Designing a nanobody against an HPt domain

The target is a histidine-containing phosphotransfer (HPt) domain-containing protein from Lachnospiraceae.

Target sequence: MSELLDKCKAYGADVTGAMERFMDDEELYEMCLEQFADDPGFAGLEKAVGEKQYKEAFEHAHALKGVAGNLGLTPLFEAVCELVEPLRAEDYSNIDAEYARIEEERERLNKLIGR

Starting nanobody, numbered sequentially along the chain: QVQLVESGGGLVQAGDSLRLSCAASGRIYSHLNPGWFRQALGKEREFVAVIISSDGSTYYTDSVKGRFTISRDNAKNTVYLQMNSLKPEDTAVYYCARFFNLGDDGPFEYIIVLYWGQGTQVTVSS

Modelled complex:
Amino acid sequence: MSELLDKCKAYGADVTGAMERFMDDEELYEMCLEQFADDPGFAGLEKAVGEKQYKEAFEHAHALKGVAGNLGLTPLFEAVCELVEPLRAEDYSNIDAEYARIEEERERLNKLIGR
Amino acid sequence: QVQLVESGGGLVQAGDSLRLSCAASGRIYSHLNPGWFRQALGKEREFVAVIISSDGSTYYTDSVKGRFTISRDNAKNTVYLQMNSLKPEDTAVYYCARFFNLGDDGPFEYIIVLYWGQGTQVTVSS
Repeated sequence: MSELLDKCKAYGADVTGAMERFMDDEELYEMCLEQFADDPGFAGLEKAVGEKQYKEAFEHAHALKGVAGNLGLTPLFEAVCELVEPLRAEDYSNIDAEYARIEEERERLNKLIGR
Repeated sequence: QVQLVESGGGLVQAGDSLRLSCAASGRIYSHLNPGWFRQALGKEREFVAVIISSDGSTYYTDSVKGRFTISRDNAKNTVYLQMNSLKPEDTAVYYCARFFNLGDDGPFEYIIVLYWGQGTQVTVSS
């Protein structure tokens, strides 16, 4: 088990559950994790929220949720869910606070992968 | 290190055909799906075609079905995109890619692209 995978487990990621999708290929999982940290959906979400383009924000957040869930990144997945559901319901009353939670978890992901 | 190099782009007239090639160097994980994406000026990069590595099945975006065919030659480590009946709307930079599909249903539910080529321009004039 690599040092990165041990850090992911300590972070709260469900690495064991995610490994089934990666056919137990730890190197593949690590590569996918690093590429996800650079997913343009994060910048797209930031821009859409800042410009109050909430339909576009929903599309970015929904995609990020699916990838985070499949990677087993439970803390980030939960933060994204907390934004996705208000956006789906067109309830924009607390979007900035909900988005801020995602940025916090993104920062934790970046530290986790050595950024 | 994996490098993907596209070739075969160019300027053609509507109705013409082109064949794009994507040669890979280096080791490619057997689980990655070879595919093609394209990006028109001022638009987001979009999916065009994929071969599912596990069973060889192919999928296409709706706008190219029946006109484009993805194929591969494993001996040459090369993936192709045959583009027939080209339209001005097909004008874009075409990128070959190797990506991993995370979703349970379909090749595009959730994806991570691990390798991109540098792109080849296809321009279709009316």

All structures and outcomes here are computed predictions, untested by experiment.

Problem: How does the nanobody fare with Y29H in CDR1 and L102V in CDR3?

Solution: The mutant ranks far better and becomes the parent sequence. Y29 hydrogen-bonds to target E27, whereas H29 bonds to D25 and adds L28 to its contacts with E27 and M31. V102 still rests against target F22, V67 and N70 but loses a backbone hydrogen bond to R21, and binder Y115 leaves M31. The better-seated histidine may explain the gain, though neither substitution is tested alone.

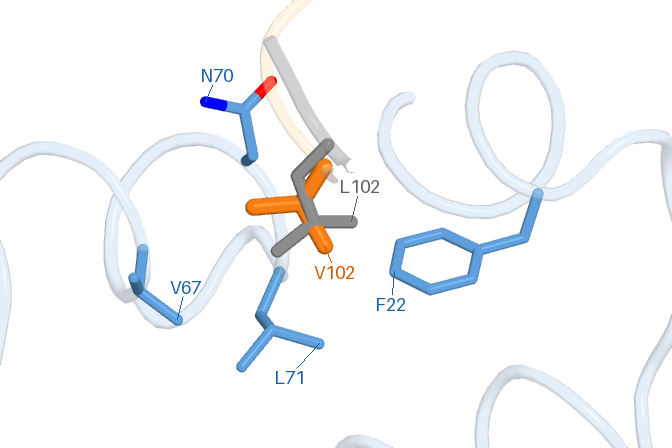
L102V near target F22, V67, N70 and L71, with the old side chain gray, the new one orange and target residues blue. Only one of the repeated predictions is pictured each time, with dashes for its possible hydrogen bonds; the discussion ignores those that don't recur across predictions.

Problem: What do H31R, N101D, V102L and Y110I do together?

Solution: They are predicted to tighten binding, and all four are kept. In CDR1, positively charged R31 turns a hydrogen bond with target D25 into a salt bridge, a plausible source of the gain. In CDR3, L102 and I110 keep their predecessors' contacts, I110 lying against target G66 and V67. Position 101 has no lasting contact either way.

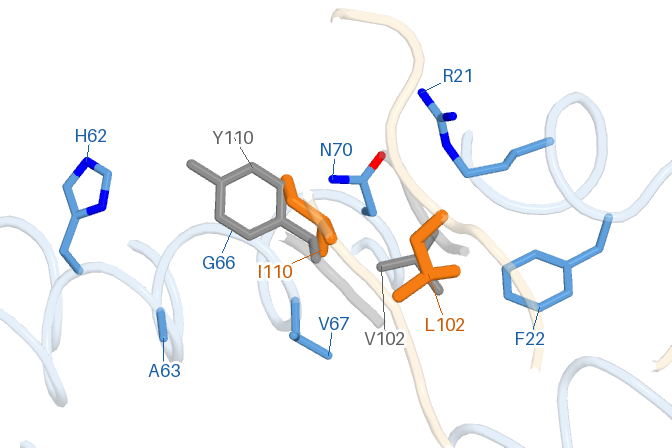
V102L and Y110I near target F22, G66, V67 and N70.

Problem: What happens with L102F and V113F?

Solution: The mutant ranks worse and is dropped. F102 trades target V67 for L71, while position 113 only grazes Q35 with either side chain. Binder I112 loses target L71, and R31 packs less against D25. The ring at 102 may fit this largely nonpolar patch less well than leucine.

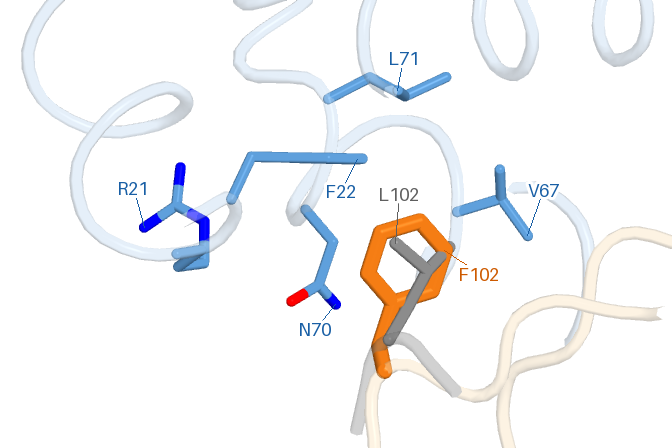
L102F near target F22, V67, N70 and L71.

Problem: How do H29M, R31F, L102N and I111V compare with the parent sequence?

Solution: They rank far worse, and the parent sequence stays. The nanobody docks differently: M29 and F31 move toward target F22, N102 leaves its patch for H62, and position 111 brushes D39 instead of V67. Removing both polar partners of target D25 along with a hydrophobic anchor probably undoes the original pose.

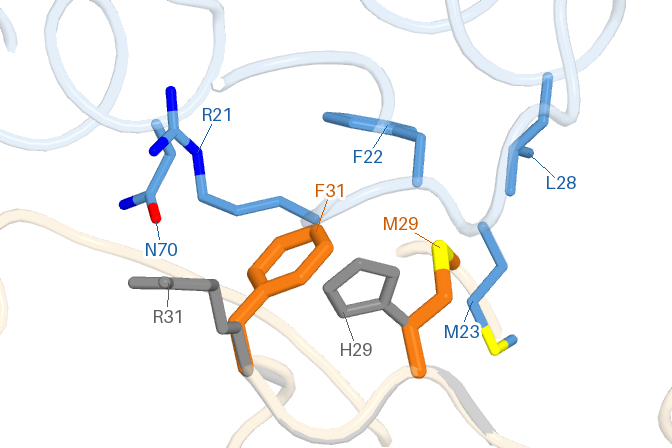
H29M and R31F near target R21, F22, M23 and L28, with the old binder laid onto the new pose.

Problem: What is the effect of R31V, I110F, I111W and V113Q?

Solution: Predicted binding is much weaker, so none is kept. V31 cannot form the salt bridge and touches only target M23. F110 shifts from V67 toward target H62 and A63, while positions 111 and 113 remain marginal. Binder H29 loses target E27 and M31, and L102 loses F22, which new contacts by binder R45, L114 and Y115 apparently cannot offset.

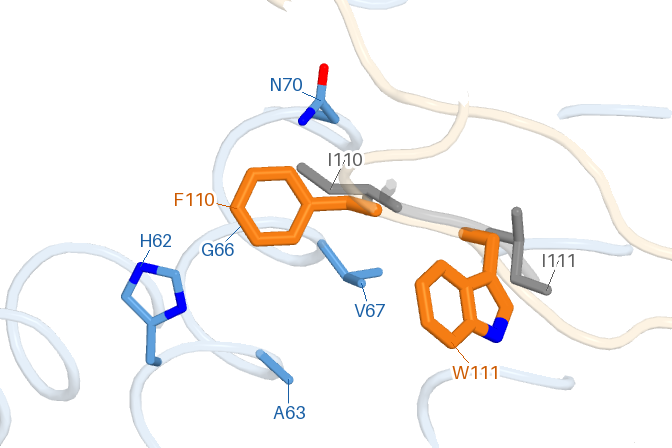
I110F and I111W near target H62, A63, G66 and V67.

Problem: Where do F100V, D101N, G103T and D104G leave the design?

Solution: It ranks about the same, so the parent sequence stands. V100 gives up target F22 and M23 but holds L28 and C32, suggesting that a small nonpolar side chain suffices here. The other three positions stay clear of the target.

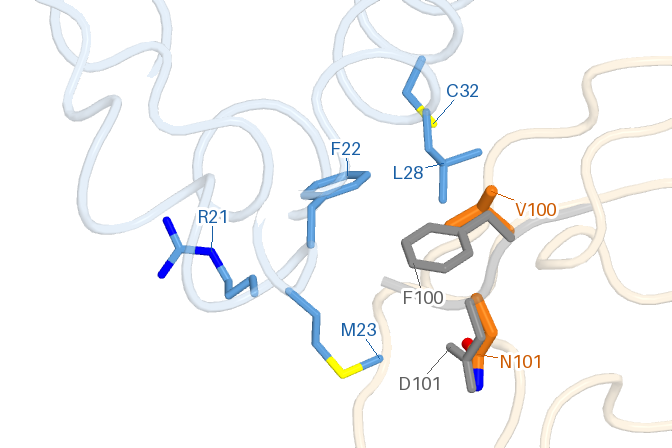
F100V and D101N near target F22, M23, L28 and C32.

Problem: What comes of pairing R31L with F100Y?

Solution: The ranking hardly moves, and neither is adopted. L31 still touches target D25 and L28 but has no salt bridge. Y100 loses target M23 and hydrogen-bonds to the backbone of R21, while binder L32 reaches target L28. These gains may balance the losses.

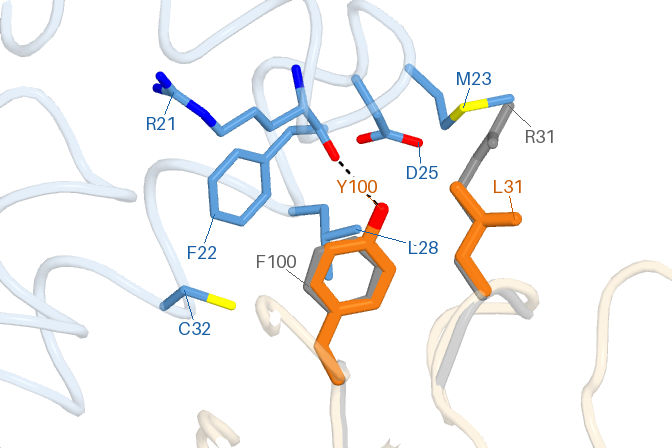
F100Y and R31L near target R21, F22, D25 and L28.

Problem: How does V113F combined with L114S perform?

Solution: Predicted binding is essentially unchanged, as is the parent sequence. S114 gives up leucine's packing on target M31 and Q35 but makes a backbone hydrogen bond to Q35. F113 now covers M31, C32 and Q35, apparently taking over leucine's role. Binder I112 moves from Q35 toward target F22 and N70, and F100 and L102 lose C32 and V67, respectively.

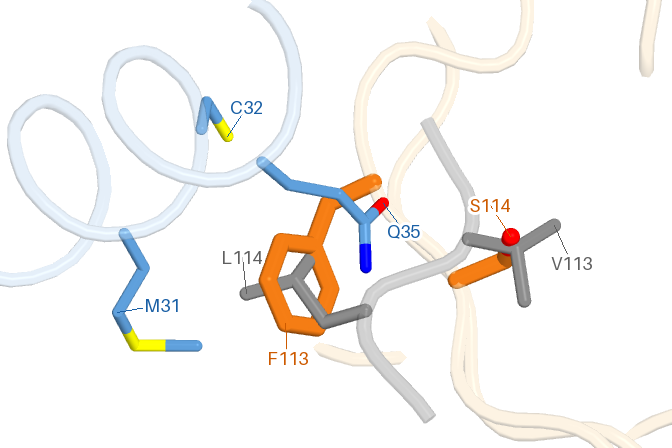
V113F and L114S near target M31, C32 and Q35.

Problem: What about F100Y with D104T?

Solution: This mutant ranks level with the parent sequence, which is retained. Y100 keeps target F22, L28 and C32 but not M23, so the added hydroxyl seems tolerable. T104 just brushes target N70, and binder R31 packs less against D25.

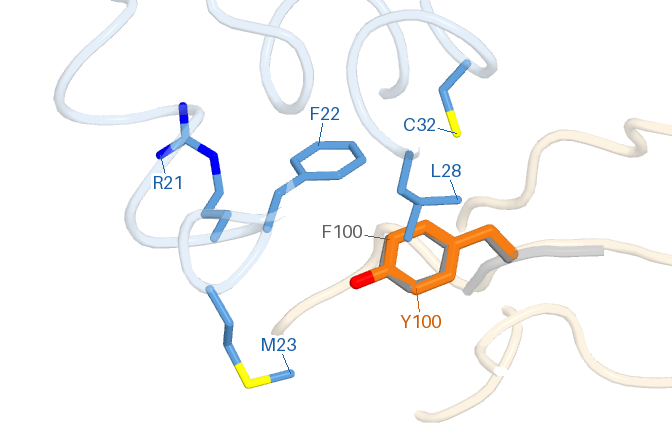
F100Y near target F22, M23, L28 and C32.

Problem: What results from H29E, R31Y, L102W and Y115W?

Solution: The mutant ranks far worse and is discarded. It has no reliable docked structure from which to read contacts. Chemistry suggests that E29 is repelled by target D25 and E27, Y31 forfeits the salt bridge, and W102 may crowd leucine's site.

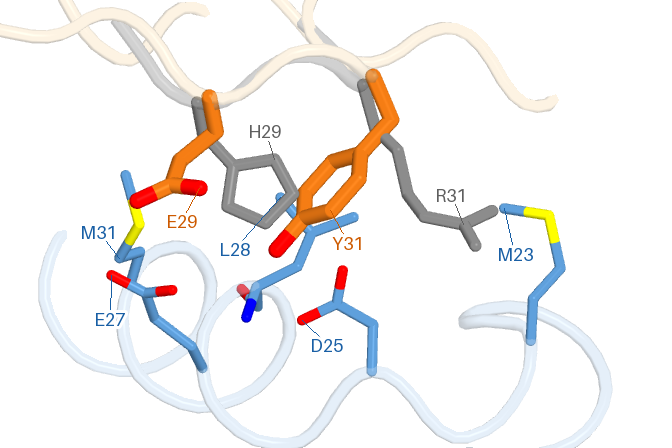
R31Y and H29E near target D25, E27 and L28, with the mutant laid onto the earlier design's pose.

Problem: How does the design respond to F100Y with L114W?

Solution: It is predicted to bind far more weakly, and the pair is rejected. The placement of the nanobody is too uncertain to assign contacts. Since F100Y appears in two neutral mutants, suspicion falls on tryptophan, perhaps too bulky where leucine meets target M31 and Q35.

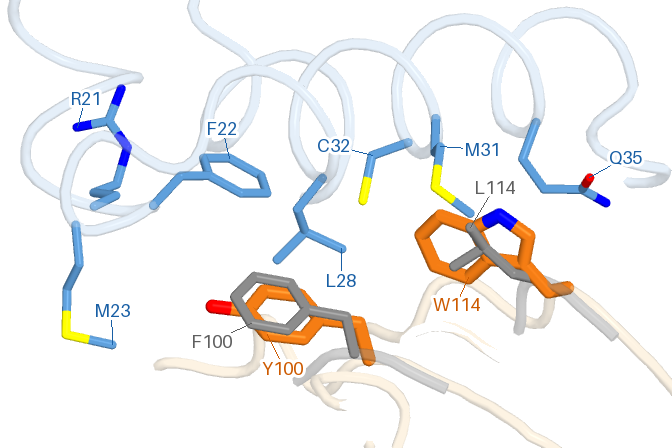
F100Y and L114W near target F22, L28, M31 and Q35.

Problem: What do I52T in CDR2 and F100V, G103N and E109D in CDR3 do?

Solution: They leave the ranking much as it is and are not kept. V100 again holds only target L28 and C32, and the other three positions lie outside the interface.

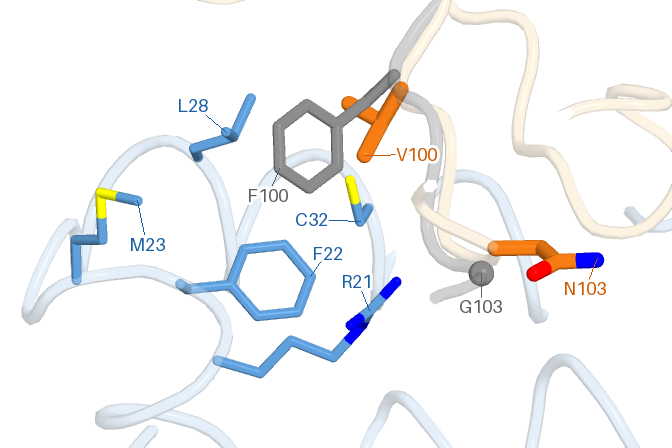
F100V and G103N near target F22, M23, L28 and C32.

Problem: What does P107N do by itself?

Solution: It ranks better and joins the parent sequence. Neither side chain at this CDR3 position touches the target consistently, so contacts do not explain the gain. Removing proline's backbone constraint may let the loop settle more favorably.

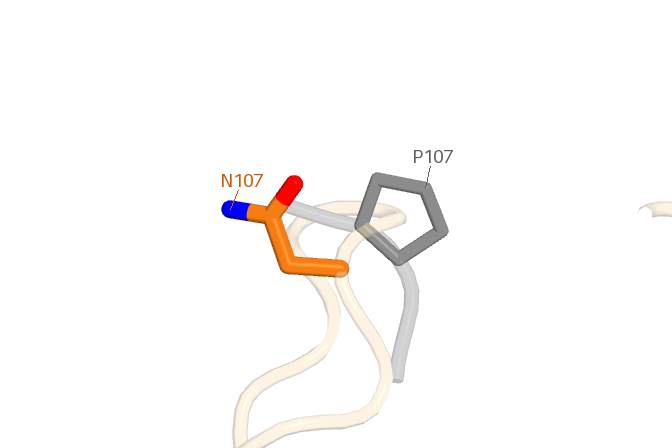
P107N, with no target residue close enough to be drawn.

Problem: What is the outcome of H29Y with R31K?

Solution: The mutant is predicted to bind more weakly and is set aside. Both polar links to target D25 survive, and Y29 adds packing on D25 and E27. However, K31 lacks arginine's contacts with target M23 and L28, and binder L102 loses a backbone hydrogen bond to R21 that the current parent sequence makes. Charge alone may not replace arginine's broad, flat tip.

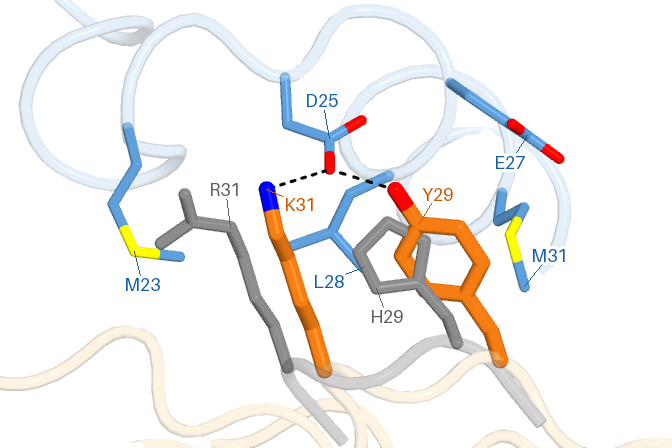
H29Y and R31K near target M23, D25, E27 and L28.

Problem: How does R31L fare alongside L114P?

Solution: The pair ranks far worse, leaving the parent sequence unchanged. The pose shifts: L31 only skims target M23, and P114 exchanges Q35 for L28. Binder H29 loses target D25 and M31, and L102 its bond to R21, although D104 and V113 gain hydrogen bonds to target H62 and Q35. R31L is tolerated in an earlier mutant, so proline may be distorting CDR3.

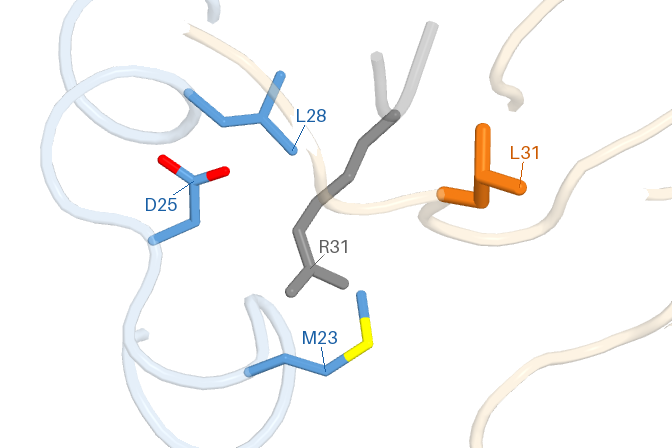
R31L near target M23, D25 and L28.

Problem: What happens with just F100V and D104G?

Solution: Predicted binding is tighter, and both are carried forward. V100 keeps target L28 and C32 but releases F22, G104 drops a faint contact with R21, and binder L114 loses Q35. Contacts do not account for the gain. Both substitutions also appear in an earlier neutral mutant, so their value may depend on the rest of the loop.

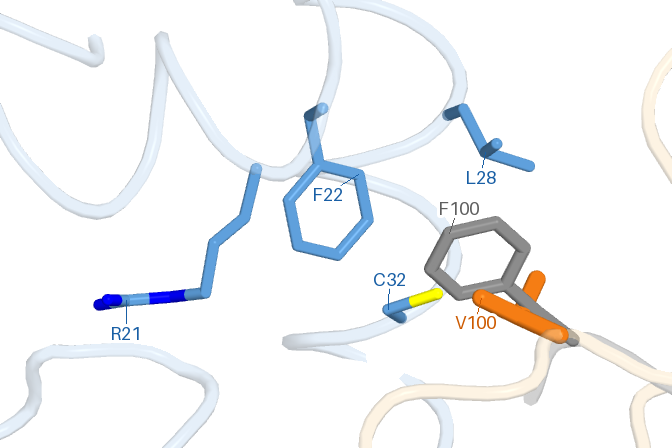
F100V near target R21, F22, L28 and C32.

Problem: What is the effect of V100I with V113Q?

Solution: The mutant ranks far worse and is not adopted. I100 keeps target L28 but loses C32, Q113 is as peripheral as valine, and binder L114 regains target Q35. These small changes hardly explain the drop. Size alone is an unlikely cause, since larger rings fit at 100, and V113Q also appears in another poorly ranked mutant.

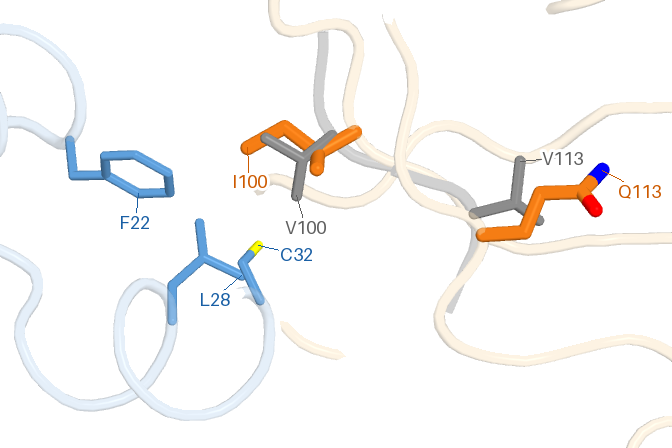
V100I and V113Q near target F22, L28 and C32.

The best design carries Y29H, H31R, F100V, N101D, D104G, P107N and Y110I. It ranks far better than the start, with a confidently predicted interface.

Final sequence: QVQLVESGGGLVQAGDSLRLSCAASGRIHSRLNPGWFRQALGKEREFVAVIISSDGSTYYTDSVKGRFTISRDNAKNTVYLQMNSLKPEDTAVYYCARFVDLGGDGNFEIIIVLYWGQGTQVTVSS

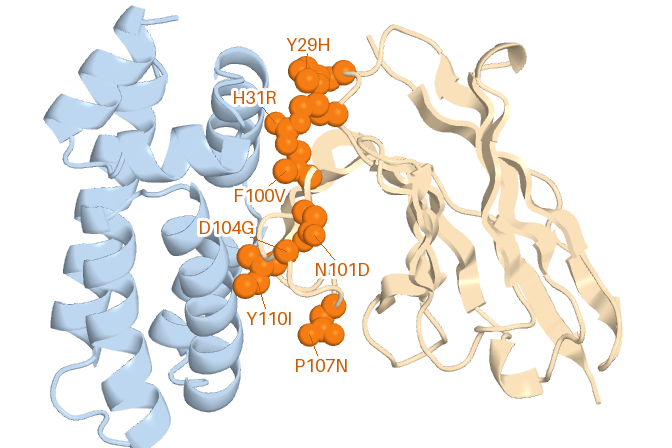
The final complex, with the target pale blue, the binder pale orange and side chains differing from the start as orange spheres.

The predictions favor polar and basic CDR1 side chains facing the target's acidic D25 and E27. Binder R27 forms a salt bridge with E27 and H29 hydrogen-bonds to D25, while R31 in the final model bonds to the backbone of target F22.

In CDR3 they favor medium-sized nonpolar side chains against the target's helices: V100 on L28 and C32, L102 on F22, V67, N70 and L71, I110 on G66 and V67, I112 on C32, Q35, V67 and L71, and L114 on M31. Away from the interface, they prefer asparagine to proline at 107.

They disfavor mutants with glutamate at 29, aromatics or asparagine at 102, glutamine at 113, or tryptophan or proline at 114, although each is seen only alongside other substitutions.